The target is a DUF2267 domain-containing protein from Hyphomicrobiales, and the sequence used here may be just one domain of it. Its site is a largely helical surface, rich in methionine and leucine and interrupted by glycine-containing loops.

Target sequence: MNEIISRIAAAAGISEETALEAVTIILNFLKKDGPQEEVDKVIAAMPGAENLVSAEERGGGMLGNMLGGAMGAMGALNKLTSAGLDMGEIQTVTRELVKVAREHAGDEIVDKVIDGIPGLGQIV

Starting minibinder, 92 residues: SDAIDELQELVEGLLRVVIREIENGIDNENLYRAYFILRRVDAKIERLKERQRRGGDPEEIRRELIRLARQGQEAFLLFPRAIHEDNERRNQ

Nothing here has been tested in an assay: the structures and all effects on binding are a model's predictions.

The binder's first helix runs from target M62 and L63 past M74 and N78 to M87. Its third helix lies alongside, reaching target P118 and Q122 as well. Each design is made from, and compared with, the best one so far, called the reference.

## Design 1: F76Y

F76Y ranks about level with the starting design, which remains the reference. The ring, on the third helix, still lies against target A73 and M74, but exchanges contact with target L77 for a hydrogen bond to the backbone of target P118. Gain and loss may roughly cancel.

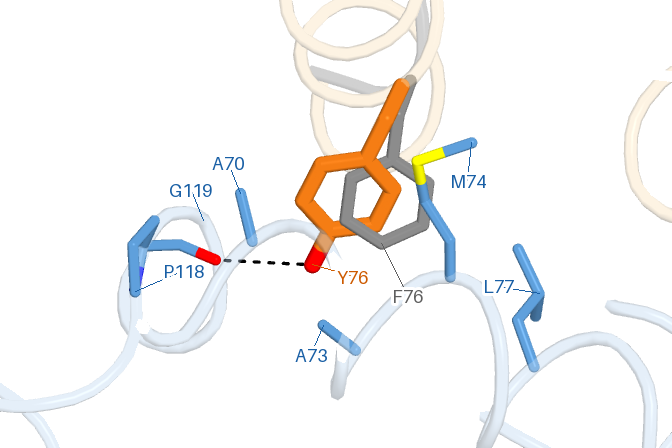
F76Y beside target A73, M74, L77 and P118, with the old side chain gray, the new one orange and target residues blue. Only one of the repeated predictions is pictured each time, with dashes for its possible hydrogen bonds; some don't hold up in repeat predictions, and the text doesn't count them.

## Design 2: E6A/F76R

E6A/F76R ranks far lower, and the model cannot place the binder reliably. In the reference, binder E6 hydrogen-bonds to the backbone of target M62 and L63, which an alanine side chain cannot do. Arginine brings charge to a hydrophobic patch, so either edit could be responsible.

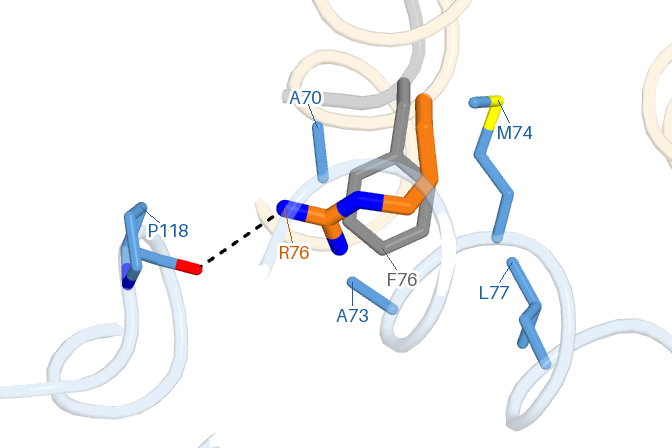
F76R with target A70, A73, M74, L77 and P118.

## Design 3: A3L/I83L

A3L/I83L is a far better predicted binder and becomes the reference. Near the start of the first helix, alanine reaches only target M62, whereas leucine also meets L63 and M66. Binder residue 83 touches target M87 before and after. Fuller coverage of the hydrophobic patch by L3 is the likelier explanation, although the edits are not tested separately.

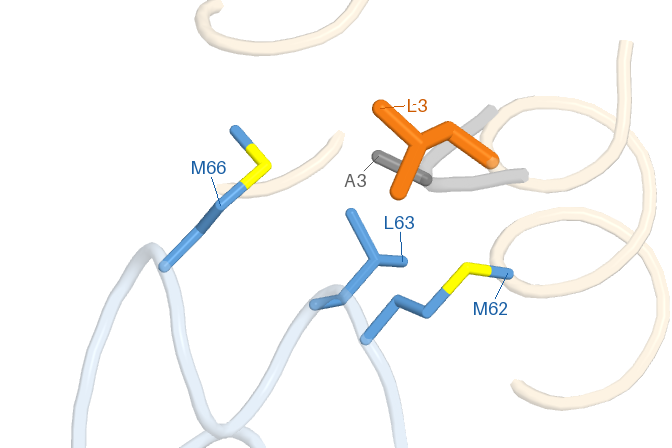
A3L with target M62, L63 and M66.

## Design 4: E6V/L77F

E6V/L77F is predicted to impair binding severely. With no trustworthy complex to inspect, we can only reason from the reference. Valine cannot make the hydrogen bonds of binder E6, and phenylalanine may be too bulky where binder L77 rests on target P118.

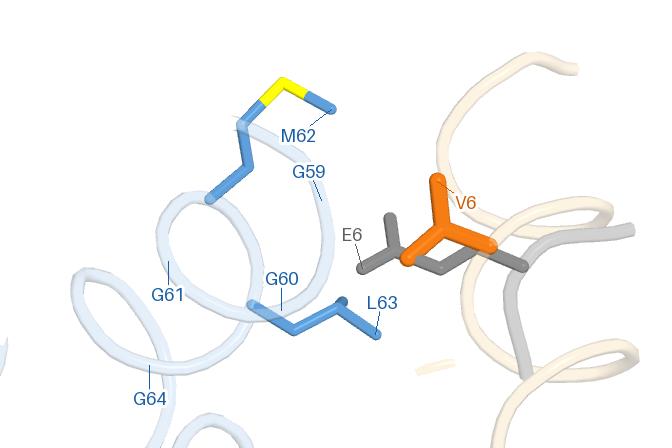
E6V with the target stretch from G59 to G64.

## Design 5: L7A/E21I/F76W

L7A/E21I/F76W ranks far worse, and its placement is uncertain. Alanine shortens a side chain that meets target L63, isoleucine replaces the glutamate beside target M87, and tryptophan enlarges the ring over target M74. Lost packing or crowding is plausible, but no single edit can be blamed.

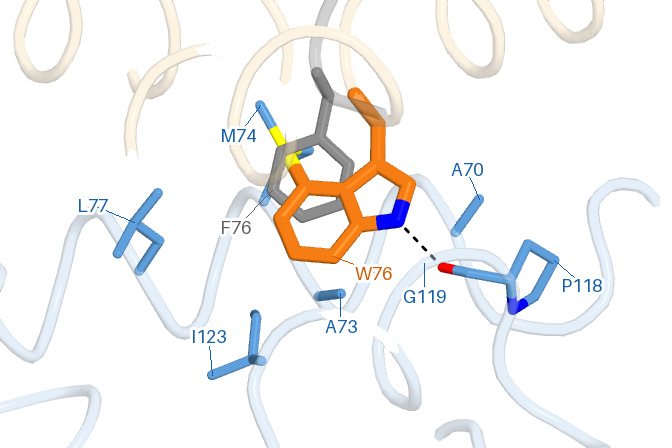
F76W among target A73, M74, L77, P118 and I123.

## Design 6: D2S/E6D/E21K

D2S/E6D/E21K is much inferior by the score, again without a dependable bound structure. Aspartate keeps the charge of binder E6 but may be too short to reach the target backbone. The other edits alter side chains beside target M62 and M87 and could also contribute.

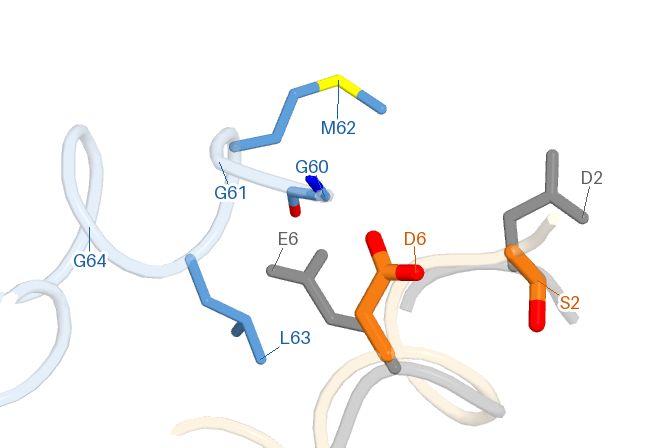
E6D and D2S with target G60 through G64.

## Design 7: R20Q/E21H/H84N

R20Q/E21H/H84N ranks lower than the reference. Binder residue 20 still has no lasting partner, 21 stays against target M87, and 84 only grazes target Q122. Elsewhere, binder F79 leaves target L77 and binder P80 gains target I123. These small shifts do not clearly explain the decline.

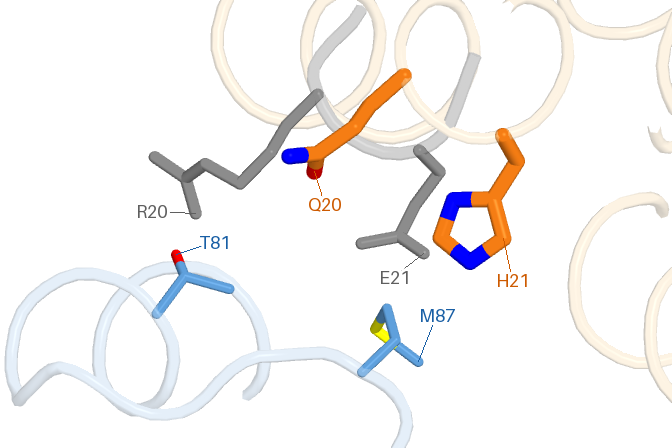
E21H and R20Q with target T81 and M87.

## Design 8: L10Y/I66V/R81Q

L10Y/I66V/R81Q leaves the ranking essentially unchanged and is not kept. Where binder L10 meets target M74, tyrosine spreads across L63, M71, G75 and N78 as well. Binder V66 settles against target L67, while residue 81 stays peripheral. A broader footprint evidently need not improve predicted binding.

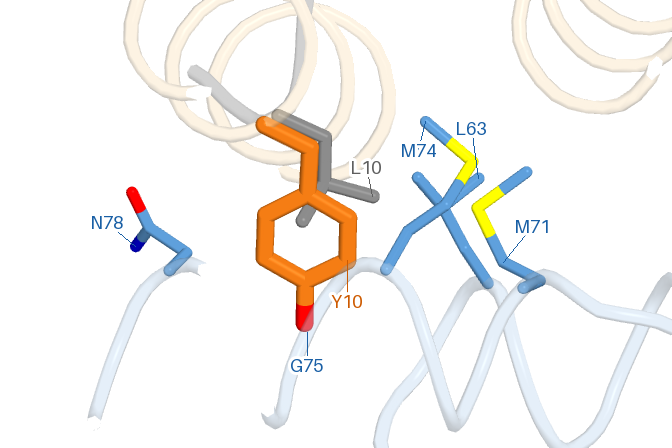
L10Y with target L63, M71, M74, G75 and N78.

## Design 9: E6Q/R62P/I66K

E6Q/R62P/I66K is a far poorer predicted binder. Glutamine has glutamate's length but fails to hold target G61, M62 and L63, suggesting that the carboxylate matters. However, proline may also disturb the third helix, and lysine puts a charged side chain against target M66.

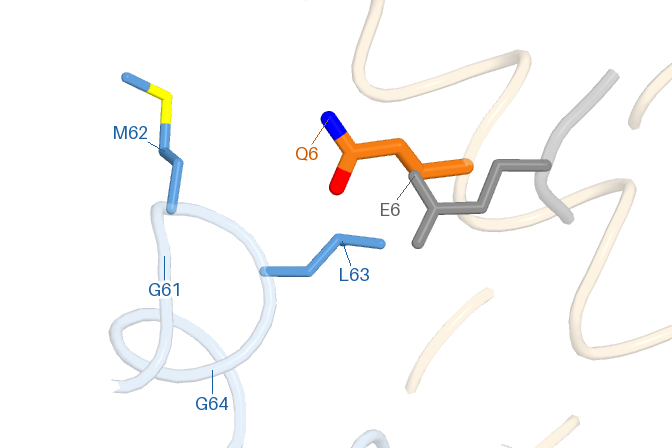
E6Q with target G61, M62, L63 and G64.

## Design 10: R62H/F76L/L77M

R62H/F76L/L77M ranks far lower. Binder L76 retains the ring's partners, M77 adds target G119, and H62 gives up only a marginal contact. Farther away, binder E6 loses its hydrogen bond to target L63, and binder L7 no longer touches that residue. Edits on the third helix may therefore shift how the first one sits.

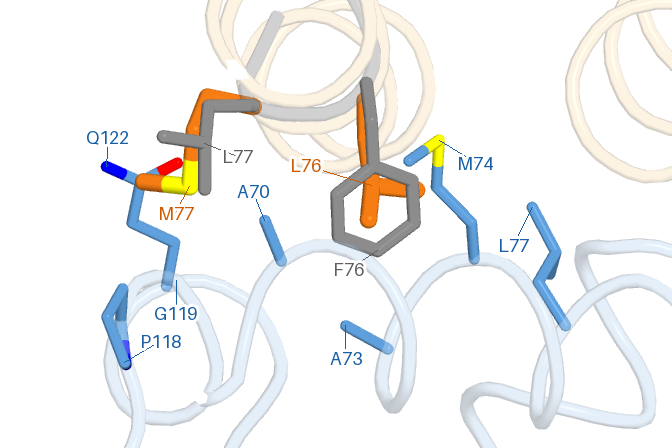
F76L and L77M with target A73, M74, L77, P118 and G119.

## Design 11: E6L

E6L alone is predicted to impair binding greatly. Leucine loses the hydrogen bonds to the backbone of target M62 and L63 and finds no stable contact in exchange. This isolates position 6: despite its hydrophobic neighbors, it appears to need an acceptor for the target's backbone NH groups.

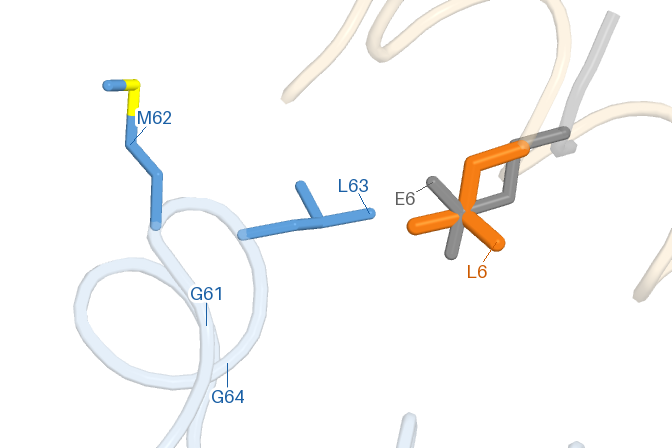
E6L with target G61 through G64.

## Design 12: L3M

L3M ranks about the same, so the reference keeps leucine. Methionine covers the same target residues, M62, L63 and M66, suggesting that this patch accepts sizable hydrophobic side chains of different shapes.

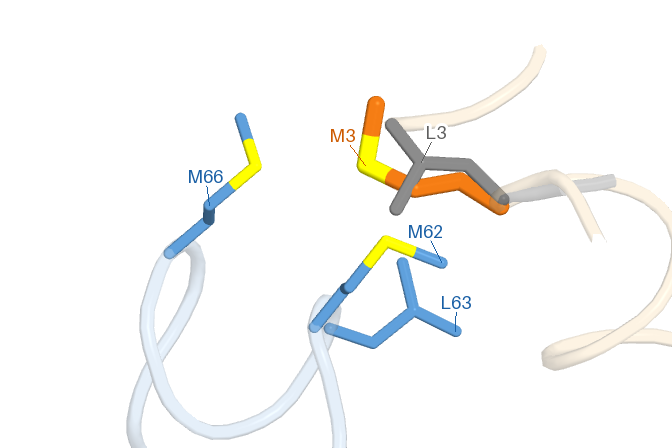
L3M with target M62, L63 and M66.

## Design 13: H84G

H84G ranks higher and is carried into the new reference. Both histidine and glycine, late in the third helix, merely brush target Q122. No contact is gained, and binder F76 loses touch with target L77, so the contacts do not explain the improvement. Removing bulk at the rim might let the helix settle more comfortably.

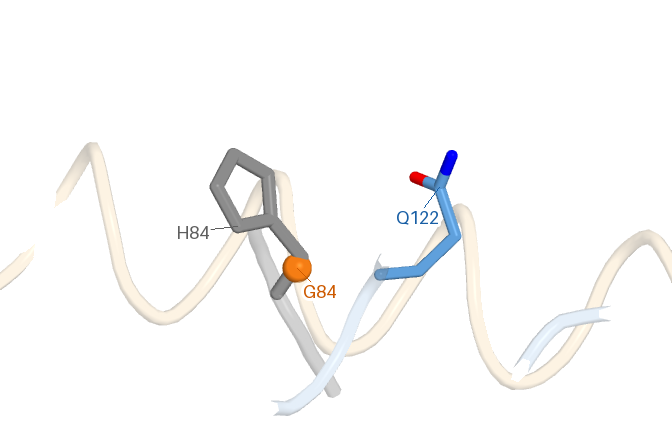
H84G with target Q122.

## Design 14: E6D/L10N/I66M

E6D/L10N/I66M is far inferior by the score. Aspartate makes none of glutamate's contacts with target G61, M62 and L63, consistent with insufficient reach. Binder N10 stays on target M74 but offers it a polar partner. Binder M66 gains packing against target M66 and L67, which does not rescue the combination.

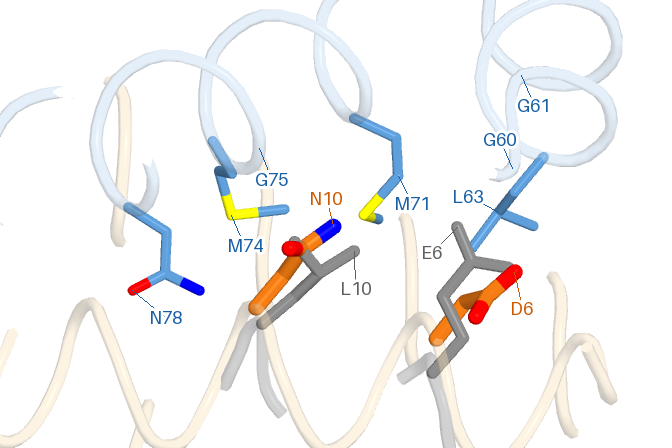
L10N and E6D with target G61, L63, M71, M74 and N78.

## Design 15: E6K/L7D

E6K/L7D ranks far worse and yields no reliable binding geometry. Lysine cannot accept hydrogen bonds as binder E6 does, and aspartate puts a charge where binder L7 meets target L63. Both edits probably work against the same patch.

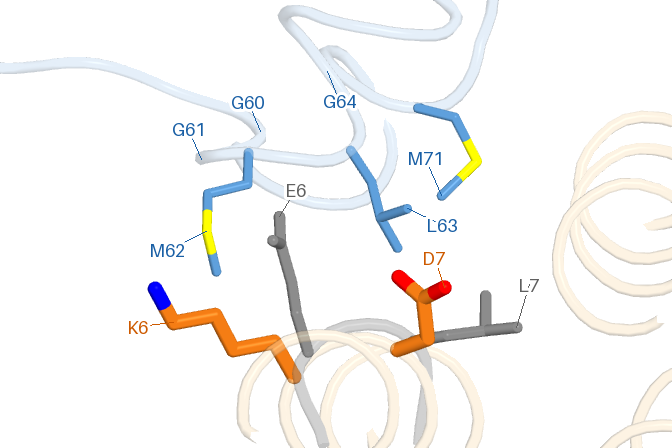
E6K and L7D laid onto the reference's pose, with target G61, M62, L63 and M71.

## Design 16: F76I

F76I by itself makes a much poorer predicted binder. Isoleucine keeps target A73 and M74 and trades A70 for L77, but the distant binder E6 loses its hydrogen bonds to the target backbone. The flat aromatic ring may help seat the whole binder in a way that a branched aliphatic side chain cannot.

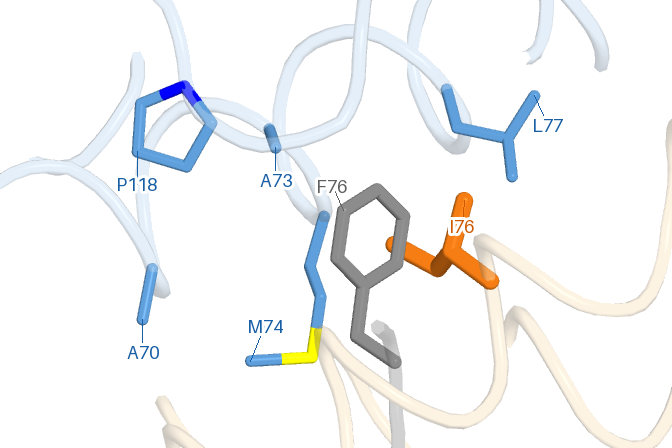
F76I with target A70, A73, M74, L77 and P118.

## Design 17: E74V/P80L/L83I

E74V/P80L/L83I is predicted to improve binding and becomes the reference. Binder residue 74 stays off the interface, L80 keeps proline's partners, target G119 and Q122, and the restored I83 holds target I123 but leaves M87. Binder R70 gains a hydrogen bond to the backbone of target L67, and binder E9 now bonds to target N78 through its side chain rather than its backbone. Replacing proline may regularize the third helix, though the credit cannot be divided among the edits.

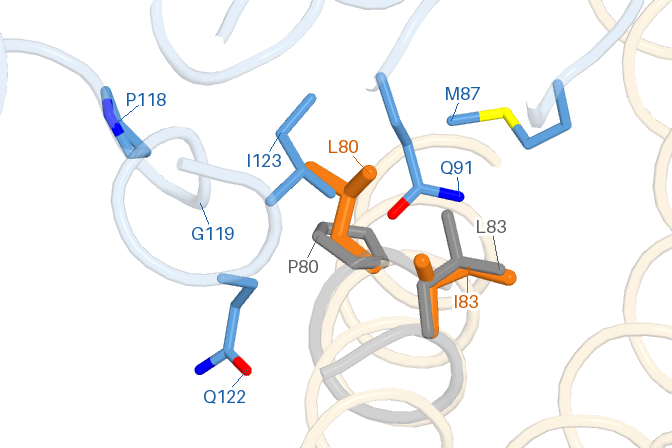
P80L and L83I with target M87, G119, Q122 and I123.

## The final design and what the target wants

Design 17 is the best overall and ranks far above the start. Its net edits are A3L/E74V/P80L/H84G, since position 83 has returned to isoleucine.

Final sequence: SDLIDELQELVEGLLRVVIREIENGIDNENLYRAYFILRRVDAKIERLKERQRRGGDPEEIRRELIRLARQGQVAFLLFLRAIGEDNERRNQ

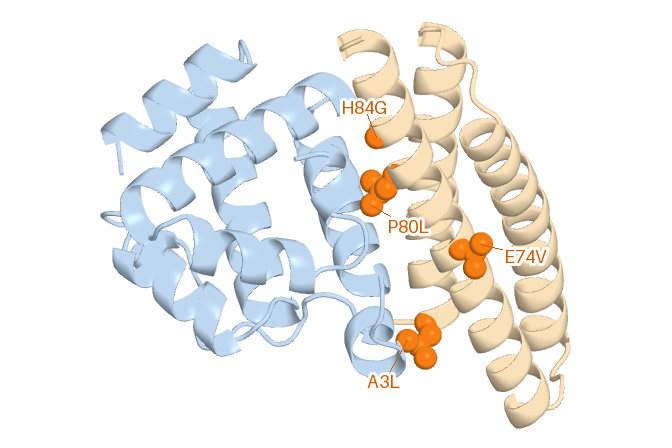
The final complex, with the target pale blue, the binder pale orange and side chains that differ from the start as orange spheres.

The predictions favor a hydrophobic face formed by the first and third helices, anchored by binder E6 and F76. Position 6 wants glutamate, apparently for both its reach and its carboxylate, to bond to the backbone of target M62 and L63; every design that replaces it ranks far lower. Position 76 wants phenylalanine over target A73 and M74, with tyrosine tolerated. Isoleucine there is strongly disfavored, while leucine, tryptophan and arginine appear only in combinations that rank poorly.

Around these anchors, the favored binder has leucine or methionine at 3 against target M62, L63 and M66, leucine at 7, and leucine or tyrosine at 10. Near target Q122, the predictions prefer glycine to histidine at binder position 84 and, as part of a combination, leucine to proline at 80. They argue against any edit that unseats E6, even from a distance, and against assuming that extra contacts alone make a better design.